Nanobody substitutions at the interface with adenylate kinase

The target was adenylate kinase from Ditrysia, an enzyme that transfers phosphate between adenine nucleotides. The site was formed mostly by helices and loops, with both charged and nonpolar side chains.

Target sequence: MSAERILWKSQKTYFSIVHRRDRHHRSSVLAPIDTSKKPIVWVLGGPGSGKGTQCEKIIAKYGFTHLSTGDLLRAEVKSGSERAKCLTAIMERGELVPNEIVLDLLKEAILARADQSKGFLIDGYPREKSQGIAFEQAIAPVTVIIYFEASSETLTKRLLGRAESSGRADDNEETIKLRLKTFLDNNDLVLAQYPEKLRRINAEESVDVIFGEVQKILDPLVVN

Starting nanobody sequence: ELQLVESGGGLVQAGGSLTVSCAASGFLVSKNMMGWSRQAPGKERELVAAIEPGKITFYADTVKGRFTISRDNAKNTLYLQMNSLKPEDTAMYYCAKIDISEQYIRFYWGQGTQVTVSG

Here is the predicted structure of the unmutated complex.
Amino acid sequence: MSAERILWKSQKTYFSIVHRRDRHHRSSVLAPIDTSKKPIVWVLGGPGSGKGTQCEKIIAKYGFTHLSTGDLLRAEVKSGSERAKCLTAIMERGELVPNEIVLDLLKEAILARADQSKGFLIDGYPREKSQGIAFEQAIAPVTVIIYFEASSETLTKRLLGRAESSGRADDNEETIKLRLKTFLDNNDLVLAQYPEKLRRINAEESVDVIFGEVQKILDPLVVN
Amino acid sequence: ELQLVESGGGLVQAGGSLTVSCAASGFLVSKNMMGWSRQAPGKERELVAAIEPGKITFYADTVKGRFTISRDNAKNTLYLQMNSLKPEDTAMYYCAKIDISEQYIRFYWGQGTQVTVSG
């Protein structure tokens, strides 16, 4: 079954679920929301870039609400909701989650925290050009984009090191390289859409040097 | 090669108990999110229980209090203990490895084991 056919089936099932929920959860996928001018920061980086470590440091120093799409999906799968049942029934072999589902989860999480949050750190989204556009149309304009950039050679070495420490890993060097190529190909298209908001950071440096650059970007956003 | 092989299904009387198991190969059960799903004739597949590497568990409301998911890391095997079985628990039960990252969900299923609750 092709990825296109899987996505088409997923969209039809998701549409049915959204229609049943409209009366109780008015998640307006098509309308922007008021984030009370809190910063919205997209964090981009390939697998192995150290993005996760930097996100932990950002949360600790700035108190931003960290919205990881992986965490949101894990919570949704465990919730037992109708949307969770839809995901289980549709995604038998795993493929891309329909963008509407991911975007809806992000919007719901932002709405739930808009009044009390110091800002939002979006991790794992966007992964393609159309997603960035959809986010800004449905939720709010991005404030700044932080991209943790490293060579594919560096990312491969870091990922191979993780695989060795995990025991019987499913990933080998060829699988890792394929995942990195897919990320890098899509990433360039996303970055090209936001030249003025993009901040590239050399992720080849030490953790503390990288965080120093992150602080230069984020400190102006949270000036007291 | 990743493989999931379920066993232990069968016919059981209402009110009875049954344990199904899932032998895994090609990955470590202890380091992955695992689950049990079921599919009754004419119905969609339903995740009924899940367990994470950190021992956090999930149960669907329809089975909570009656079903217990567990694993034996030495045998690389996942279990579902089913107590107080009802006719509506009749289904094909599937073991799952559940991969969730960023915008990606992937379920790896076994072939399933049939559980039939009579009475």
């Amino acid at each position: 079954m092709s990825a296109e056919r899987i996505l088409w089936k997923s969209q039809k099932t998701y549409f049915s679920i959204v229609h049943r929920r409209d009366r109780h959860h008015r998640s307006s996928v098509l309308a922007p929301i008021d984030t009370s001018k809190k910063p919205i920061v997209w964090v981009l980086g390939g697998p192995g870039s150290g993005k996760g470590t930097q996100c932990e440091k950002i949360i600790a120093k700035y108190g931003f609400t960290h919205l990881s799409t992986g965490d949101l999906l894990r919570a949704e799968v465990k919730s037992g909701s109708e949307r969770a049942k839809c995901l289980t029934a549709i995604m038998e072999r795993g493929e891309l989650v329909p963008n509407e589902i991911v975007l809806d989860l992000l919007k719901e999480a932002i709405l739930a925290r808009a009044d009390q949050s110091k800002g939002f750190l979006i991790d794992g989204y966007p992964r393609e050009k159309s997603q960035g556009i959809a986010f800004e149309q449905a939720i709010a304009p991005v404030t700044v984009i932080i991209y943790f950039e490293a060579s594919s050679e560096t990312l491969t070495k870091r990922l191979l090191g993780r695989a060795e420490s995990s025991g019987r890993a499913d990933d080998n060097e060829e699988t890792i390289k394929l995942r990195l190529k897919t990320f890098l190909d899509n990433n360039d298209l996303v970055l090209a859409q936001y030249p003025e908001k993009l901040r590239r950071i050399n992720a080849e440096e030490s953790v503390d040097v990288i965080f120093g650059e992150v602080q230069k970007i984020l400190d102006p956003l949270v000036v007291n | 090669e990743l493989q999931l092989v379920e066993s232990g299904g069968g016919l059981v009387q209402a009110g009875g108990s049954l344990t199904v198991s899932c032998a895994a190969s090609g990955f470590l059960v202890s380091k992955n999110m695992m689950g049990w799903s079921r599919q009754a004739p004419g119905k969609e597949r339903e995740l009924v229980a899940a367990i994470e590497p950190g021992k956090i568990t999930f149960y669907a409301d329809t089975v909570k209090g009656r079903f217990t998911i567990s694993r034996d890391n030495a045998k690389n095997t996942l279990y579902l203990q089913m107590n107080s079985l009802k006719p509506e628990d009749t289904a094909m039960y599937y073991c799952a490895k559940i991969d969730i990252s960023e915008q990606y969900i992937r379920f790896y299923w076994g072939q399933g084991t049939q559980v039939t609750v009579s009475g």

All structures and binding outcomes below were predicted by computation, and none was measured. Numbering is sequential along each chain, with no antibody scheme applied. Each trial made substitutions in the template, the best nanobody so far.

Initially, the nanobody's third complementarity-determining region (CDR3) supplied most contacts, reaching target residues including Lys51, Leu73, Met91 and Arg127. CDR1 and CDR2 both met target Lys78.

Trial 1. With p.Ile56Asp in CDR2 and p.Ser101Asp in CDR3, the modelled interface improved. Position 56 only grazed target Lys78 before and after. Ser101 had lacked a steady partner, whereas Asp101 formed a salt bridge with target Arg179, a plausible but unisolated source of the gain. Both substitutions entered the template.

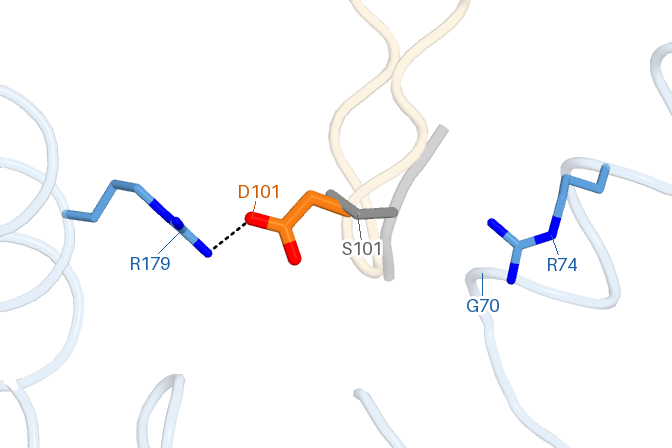
The p.Ser101Asp substitution, old side chain gray and new orange, with target Gly70, Arg74 and Arg179 in blue. Throughout, dashed lines are the polar contacts of just the one model drawn; the description keeps to bonds found in a majority of the models.

Trial 2. The variant carrying p.Glu52Gln in CDR2 and p.Gln103Tyr in CDR3 ranked far lower and could not be placed reliably. Glu52 had formed a salt bridge with target Lys78, while Gln103 had hydrogen-bonded to target Gln131 and the Gly124 backbone. Either the lost charge or the bulky ring could have been responsible.

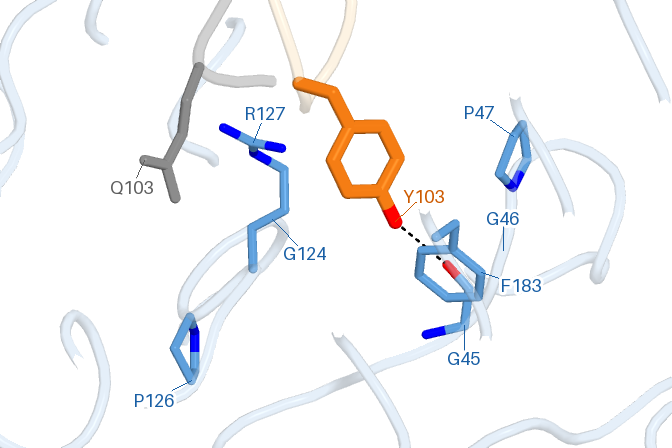
The p.Gln103Tyr substitution with target Gly124, Pro126 and Arg127.

Trial 3. Combining p.Gln103Met and p.Tyr108Arg in CDR3 was far inferior by the score, and left the binding geometry uncertain. Tyr108 had only brushed target Asp170. Methionine resembles glutamine in size but lacks its amide, so the loss of hydrogen bonding at 103 seemed the likelier cause.

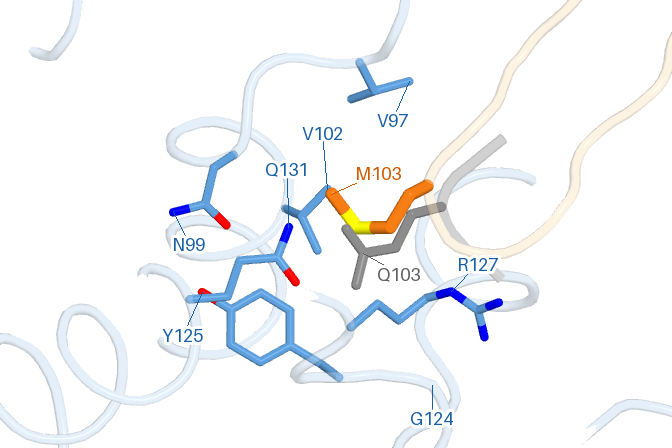
Target Val102, Gly124 and Gln131 around p.Gln103Met.

Trial 4. After p.Asn32Met in CDR1 and p.Glu102Tyr in CDR3, the modelled interface deteriorated sharply, with no dependable placement. Asn32 had made no steady contact, but Glu102 had formed salt bridges with target Lys51 and Arg127, which a large neutral ring probably could not replace.

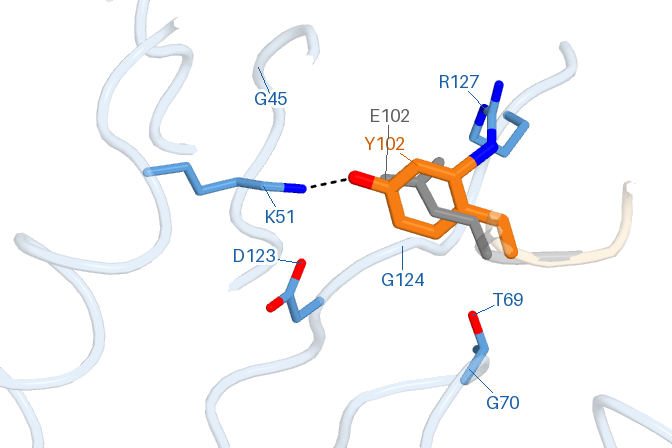
The p.Glu102Tyr substitution with target Lys51, Asp123 and Arg127.

Trial 5. The CDR3 pair p.Asp99Gly and p.Gln103Val came out far behind in the prediction, its contacts unresolved. Asp99 had paired with target Arg168, although it also lay near the like-charged target Asp170. Glycine removed that charge and may have loosened the loop, while valine lacked the reach and polarity of Gln103.

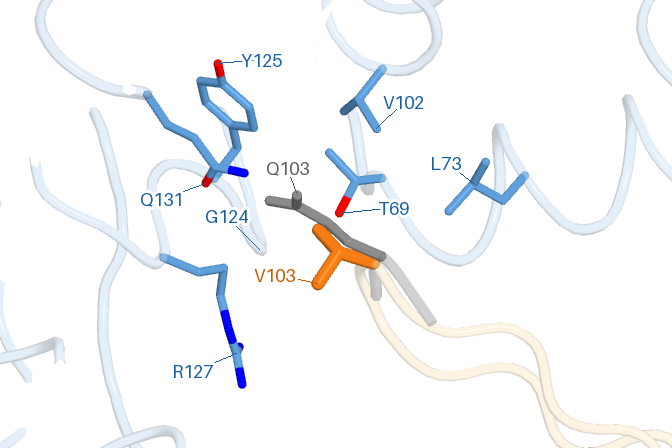
Target Gly124, Tyr125 and Gln131 around p.Gln103Val.

Trial 6. Together, p.Glu102Asn and p.Phe107Ile in CDR3 were expected to reduce affinity greatly. No trustworthy arrangement emerged. Asparagine offered no negative charge to target Lys51 and Arg127, and isoleucine removed the ring that had rested against target Met91. Either loss may have mattered.

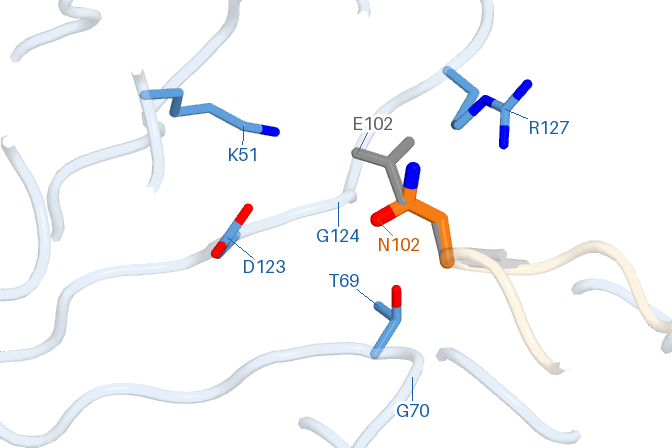
The p.Glu102Asn substitution with target Lys51, Gly70 and Arg127.

Trial 7. The design with p.Tyr104Ile and p.Phe107Tyr in CDR3 ranked far higher and became the template. Tyr104 had contacted target Leu96, and Ile104 reached Gly94 and Glu95 as well. Tyr107 kept the contact with target Met91 and added packing and a hydrogen bond to Thr88. Elsewhere, nanobody Glu44, Ile105 and Tyr108 gained contacts with target Ala89, Leu87 and Arg93, respectively. This broader fit may explain the gain, though neither substitution was tested alone.

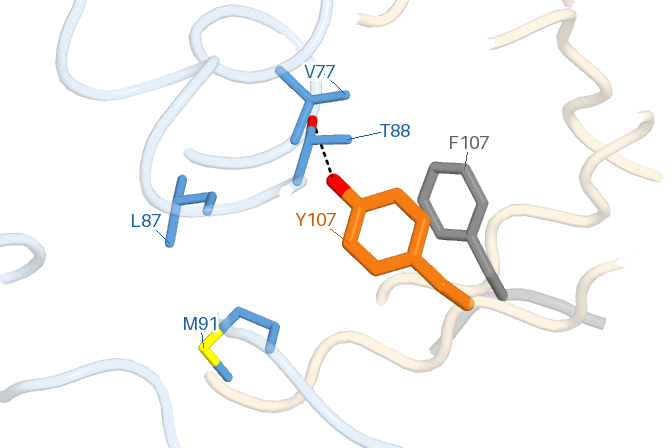
Target Leu87, Thr88 and Met91 around p.Phe107Tyr.

Trial 8. Introducing p.Phe27Tyr in CDR1 and p.Ile105Lys in CDR3 put the design far behind in the prediction, without a credible placement. Phe27 had scarcely met target Ala169, whereas Ile105 had nestled against target Leu73, Leu87 and Val97. A charge probably suited this hydrophobic patch poorly.

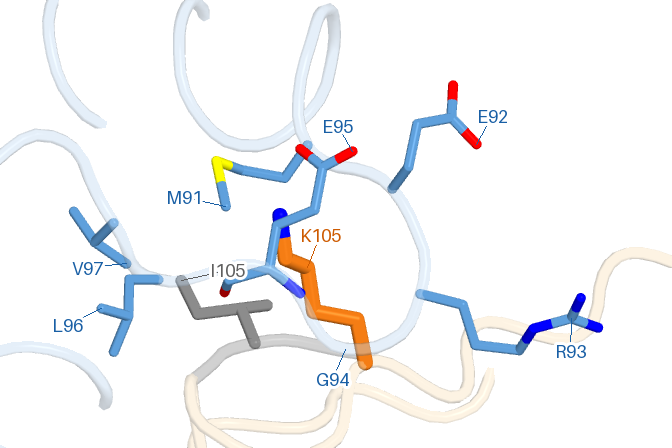
The p.Ile105Lys variant laid onto the template's pose, with target Met91, Glu95 and Val97.

Trial 9. The combination of p.Lys31Ser in CDR1 and p.Tyr108Trp was inferior by the score. Position 31 still grazed target Ser166, and position 108 still lay against target Arg93. Nanobody Glu44 lost its contact with target Ala89, but the contacts otherwise explained little.

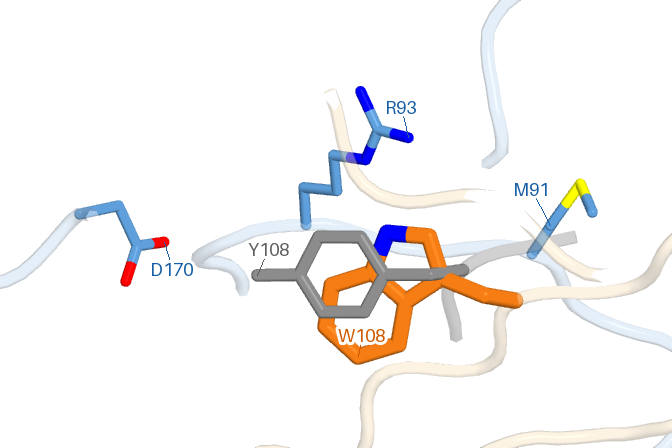
The p.Tyr108Trp substitution with target Met91, Arg93 and Asp170.

Trial 10. With p.Lys97His and p.Glu102Trp in CDR3, the nanobody ranked far lower, and its position became uncertain. Lys97 had formed a salt bridge with target Asp170, as Glu102 had with target Lys51 and Arg127. Mostly neutral histidine and bulky tryptophan were unlikely to sustain these pairings.

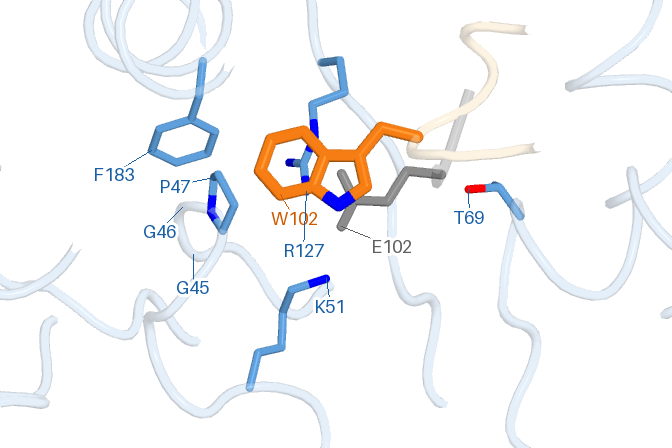
The p.Glu102Trp variant laid onto the template's pose, with target Lys51, Thr69 and Arg127.

Trial 11. Pairing p.Phe58Gly in CDR2 with the reversion p.Ile104Tyr proved superior by the score, and both were carried forward. Phe58 had rested against target Lys78 and Gly80, while Gly58 hardly reached Lys78. Tyr104 retained target Glu95 and Leu96 but lost Gly94. The nanobody also lost the Tyr107 hydrogen bond and the Glu44 and Tyr108 contacts gained in trial 7. These losses did not explain the improvement.

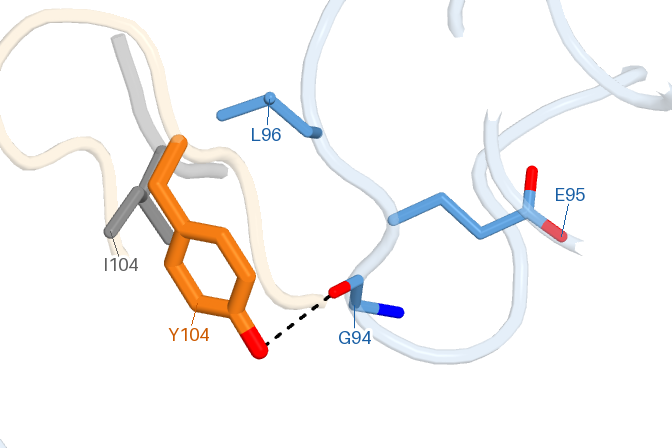
Target Gly94, Glu95 and Leu96 beside p.Ile104Tyr.

Trial 12. The modelled interface deteriorated severely with p.Asp56Asn and the CDR3 substitution p.Ile100Leu, and the new contacts could not be assigned. In this template, Asp56 formed a salt bridge with target Lys78, and Ile100 fitted against target Gly70, Leu73 and Arg74. The lost charge, leucine's different branching, or both may have disturbed the fit.

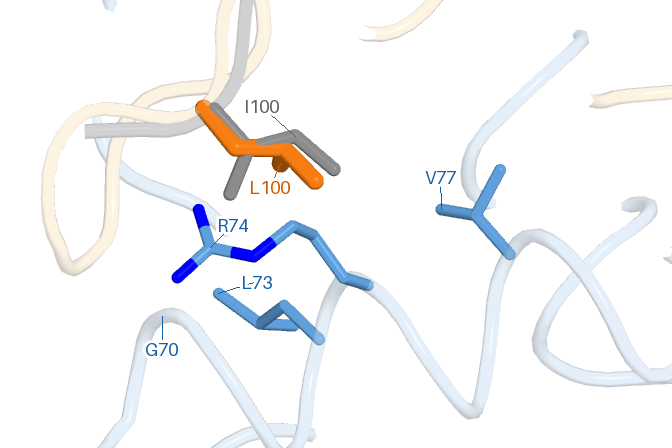
The p.Ile100Leu substitution with target Gly70, Leu73 and Arg74.

Trial 13. The CDR3 substitutions p.Glu102Ala and p.Arg106Lys were expected to reduce affinity. Ala102 kept the backbone hydrogen bonds to target Thr69 and Gly70 but lost the salt bridges. Lys106 gave up arginine's contact with target Gly94, and nanobody Gln103 lost a backbone hydrogen bond to target Val97. Alanine's small size may have preserved a placement that larger neutral residues had not.

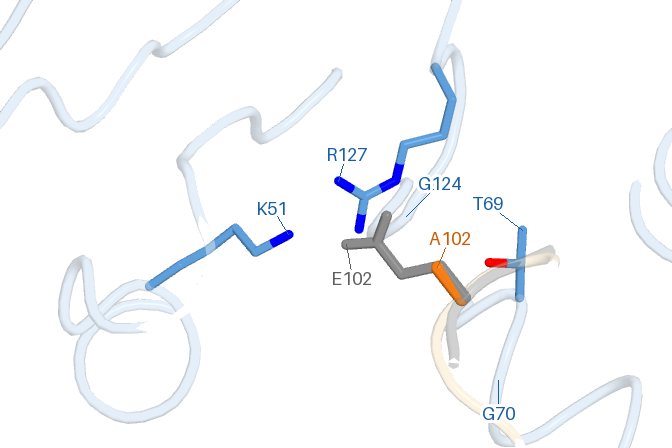
Target Lys51, Thr69, Gly70 and Arg127 around p.Glu102Ala.

Trial 14. A variant with p.Pro53Asp in CDR2 and p.Gln103Glu was far inferior by the score. Position 53 had no steady partner in either form. Glu103 kept only packing against target Arg127, losing glutamine's hydrogen bonds, and neighbouring Glu102 lost its backbone bonds to target Thr69 and Gly70. Unlike an amide, a carboxylate cannot donate a hydrogen bond, which may have unseated this stretch.

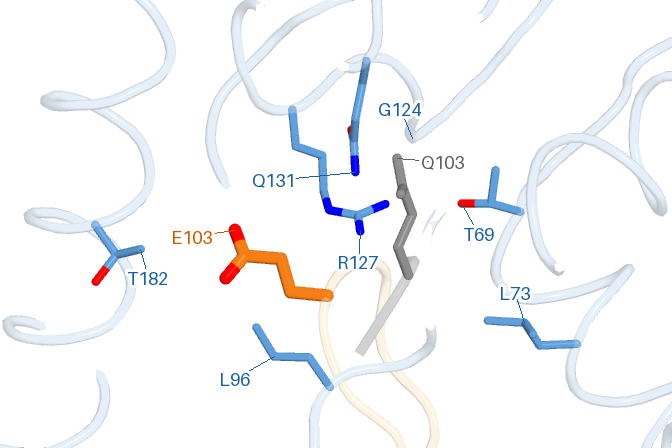
The p.Gln103Glu substitution with target Gly124, Arg127 and Gln131.

Trial 15. Making p.Thr57Ala in CDR2 and p.Glu102Asp left the ranking essentially unchanged, and the template was retained. Position 57 still skimmed target Lys78, against which nanobody Asp56 gained packing. The shorter Asp102 lost the salt bridge to target Lys51 but kept the one to Arg127 and its backbone bonds, suggesting that these could suffice.

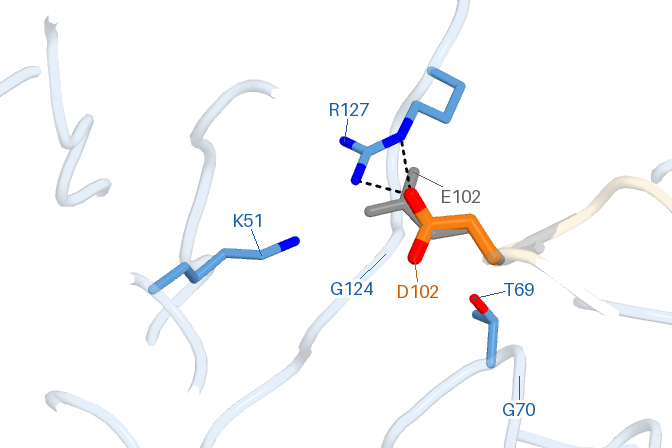
Target Lys51, Gly70 and Arg127 around p.Glu102Asp.

Trial 16. The pair p.Leu28Thr in CDR1 and p.Tyr107Phe came out about level with the template and was not adopted. Position 28 remained in marginal contact with target Gly167. Phe107 kept target Met91 and added Thr88, while nanobody Leu47 gained contact with target Val77. The tyrosine hydroxyl appeared dispensable here.

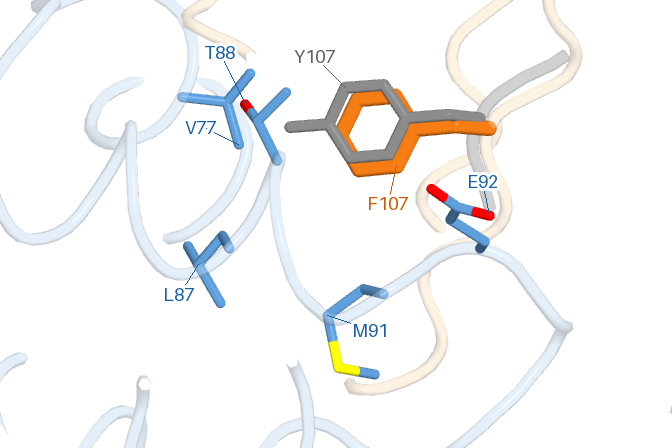
The p.Tyr107Phe substitution with target Val77, Thr88 and Met91.

Trial 17. With p.Ile100Ala and p.Tyr104Lys, the design ranked far lower. Ala100 kept its packing and backbone hydrogen bond with target Arg74 but lost Gly70 and Leu73. Lys104 retained target Glu95 and Leu96 and added Gly94. Reduced packing at 100 was a plausible cause, although the new charge could have contributed.

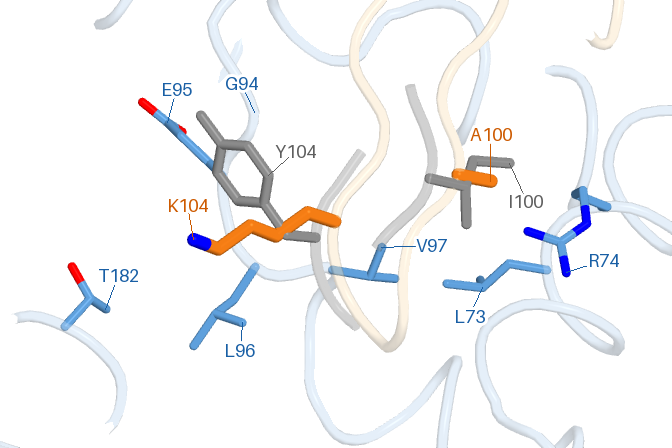
The p.Ile100Ala and p.Tyr104Lys substitutions with target Leu73, Arg74, Glu95 and Leu96.

The best design overall was the template from trial 11, carrying p.Ile56Asp, p.Phe58Gly, p.Ser101Asp and p.Phe107Tyr. It ranked far higher than the start, and its interface was predicted with confidence.

Final nanobody sequence: ELQLVESGGGLVQAGGSLTVSCAASGFLVSKNMMGWSRQAPGKERELVAAIEPGKDTGYADTVKGRFTISRDNAKNTLYLQMNSLKPEDTAMYYCAKIDIDEQYIRYYWGQGTQVTVSG

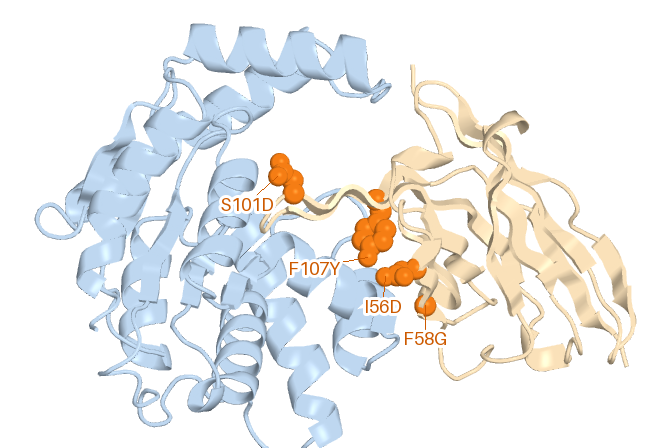
The final complex, with the target pale blue, the nanobody pale orange and side chains differing from the start as orange spheres.

Because substitutions came in pairs, preferences at single positions remained inferences. The predictions favored an interface carried by CDR3, with glutamate or aspartate at 102 facing target Arg127, and glutamine at 103 hydrogen-bonding to target Gly124 and Gln131. Around these, they favored isoleucine at 100 against target Leu73 and at 105 against target Leu87 and Val97, and an aromatic ring at 107 against target Met91. Acidic residues at 52 and 56 complemented target Lys78. Aspartate at 101 accompanied a gain, though its salt bridge was not among the final contacts. The changes to avoid, by these predictions, were a neutral residue at 102, especially a bulky one, loss of the amide at 103, a smaller or differently branched residue at 100, and a positive charge at 105.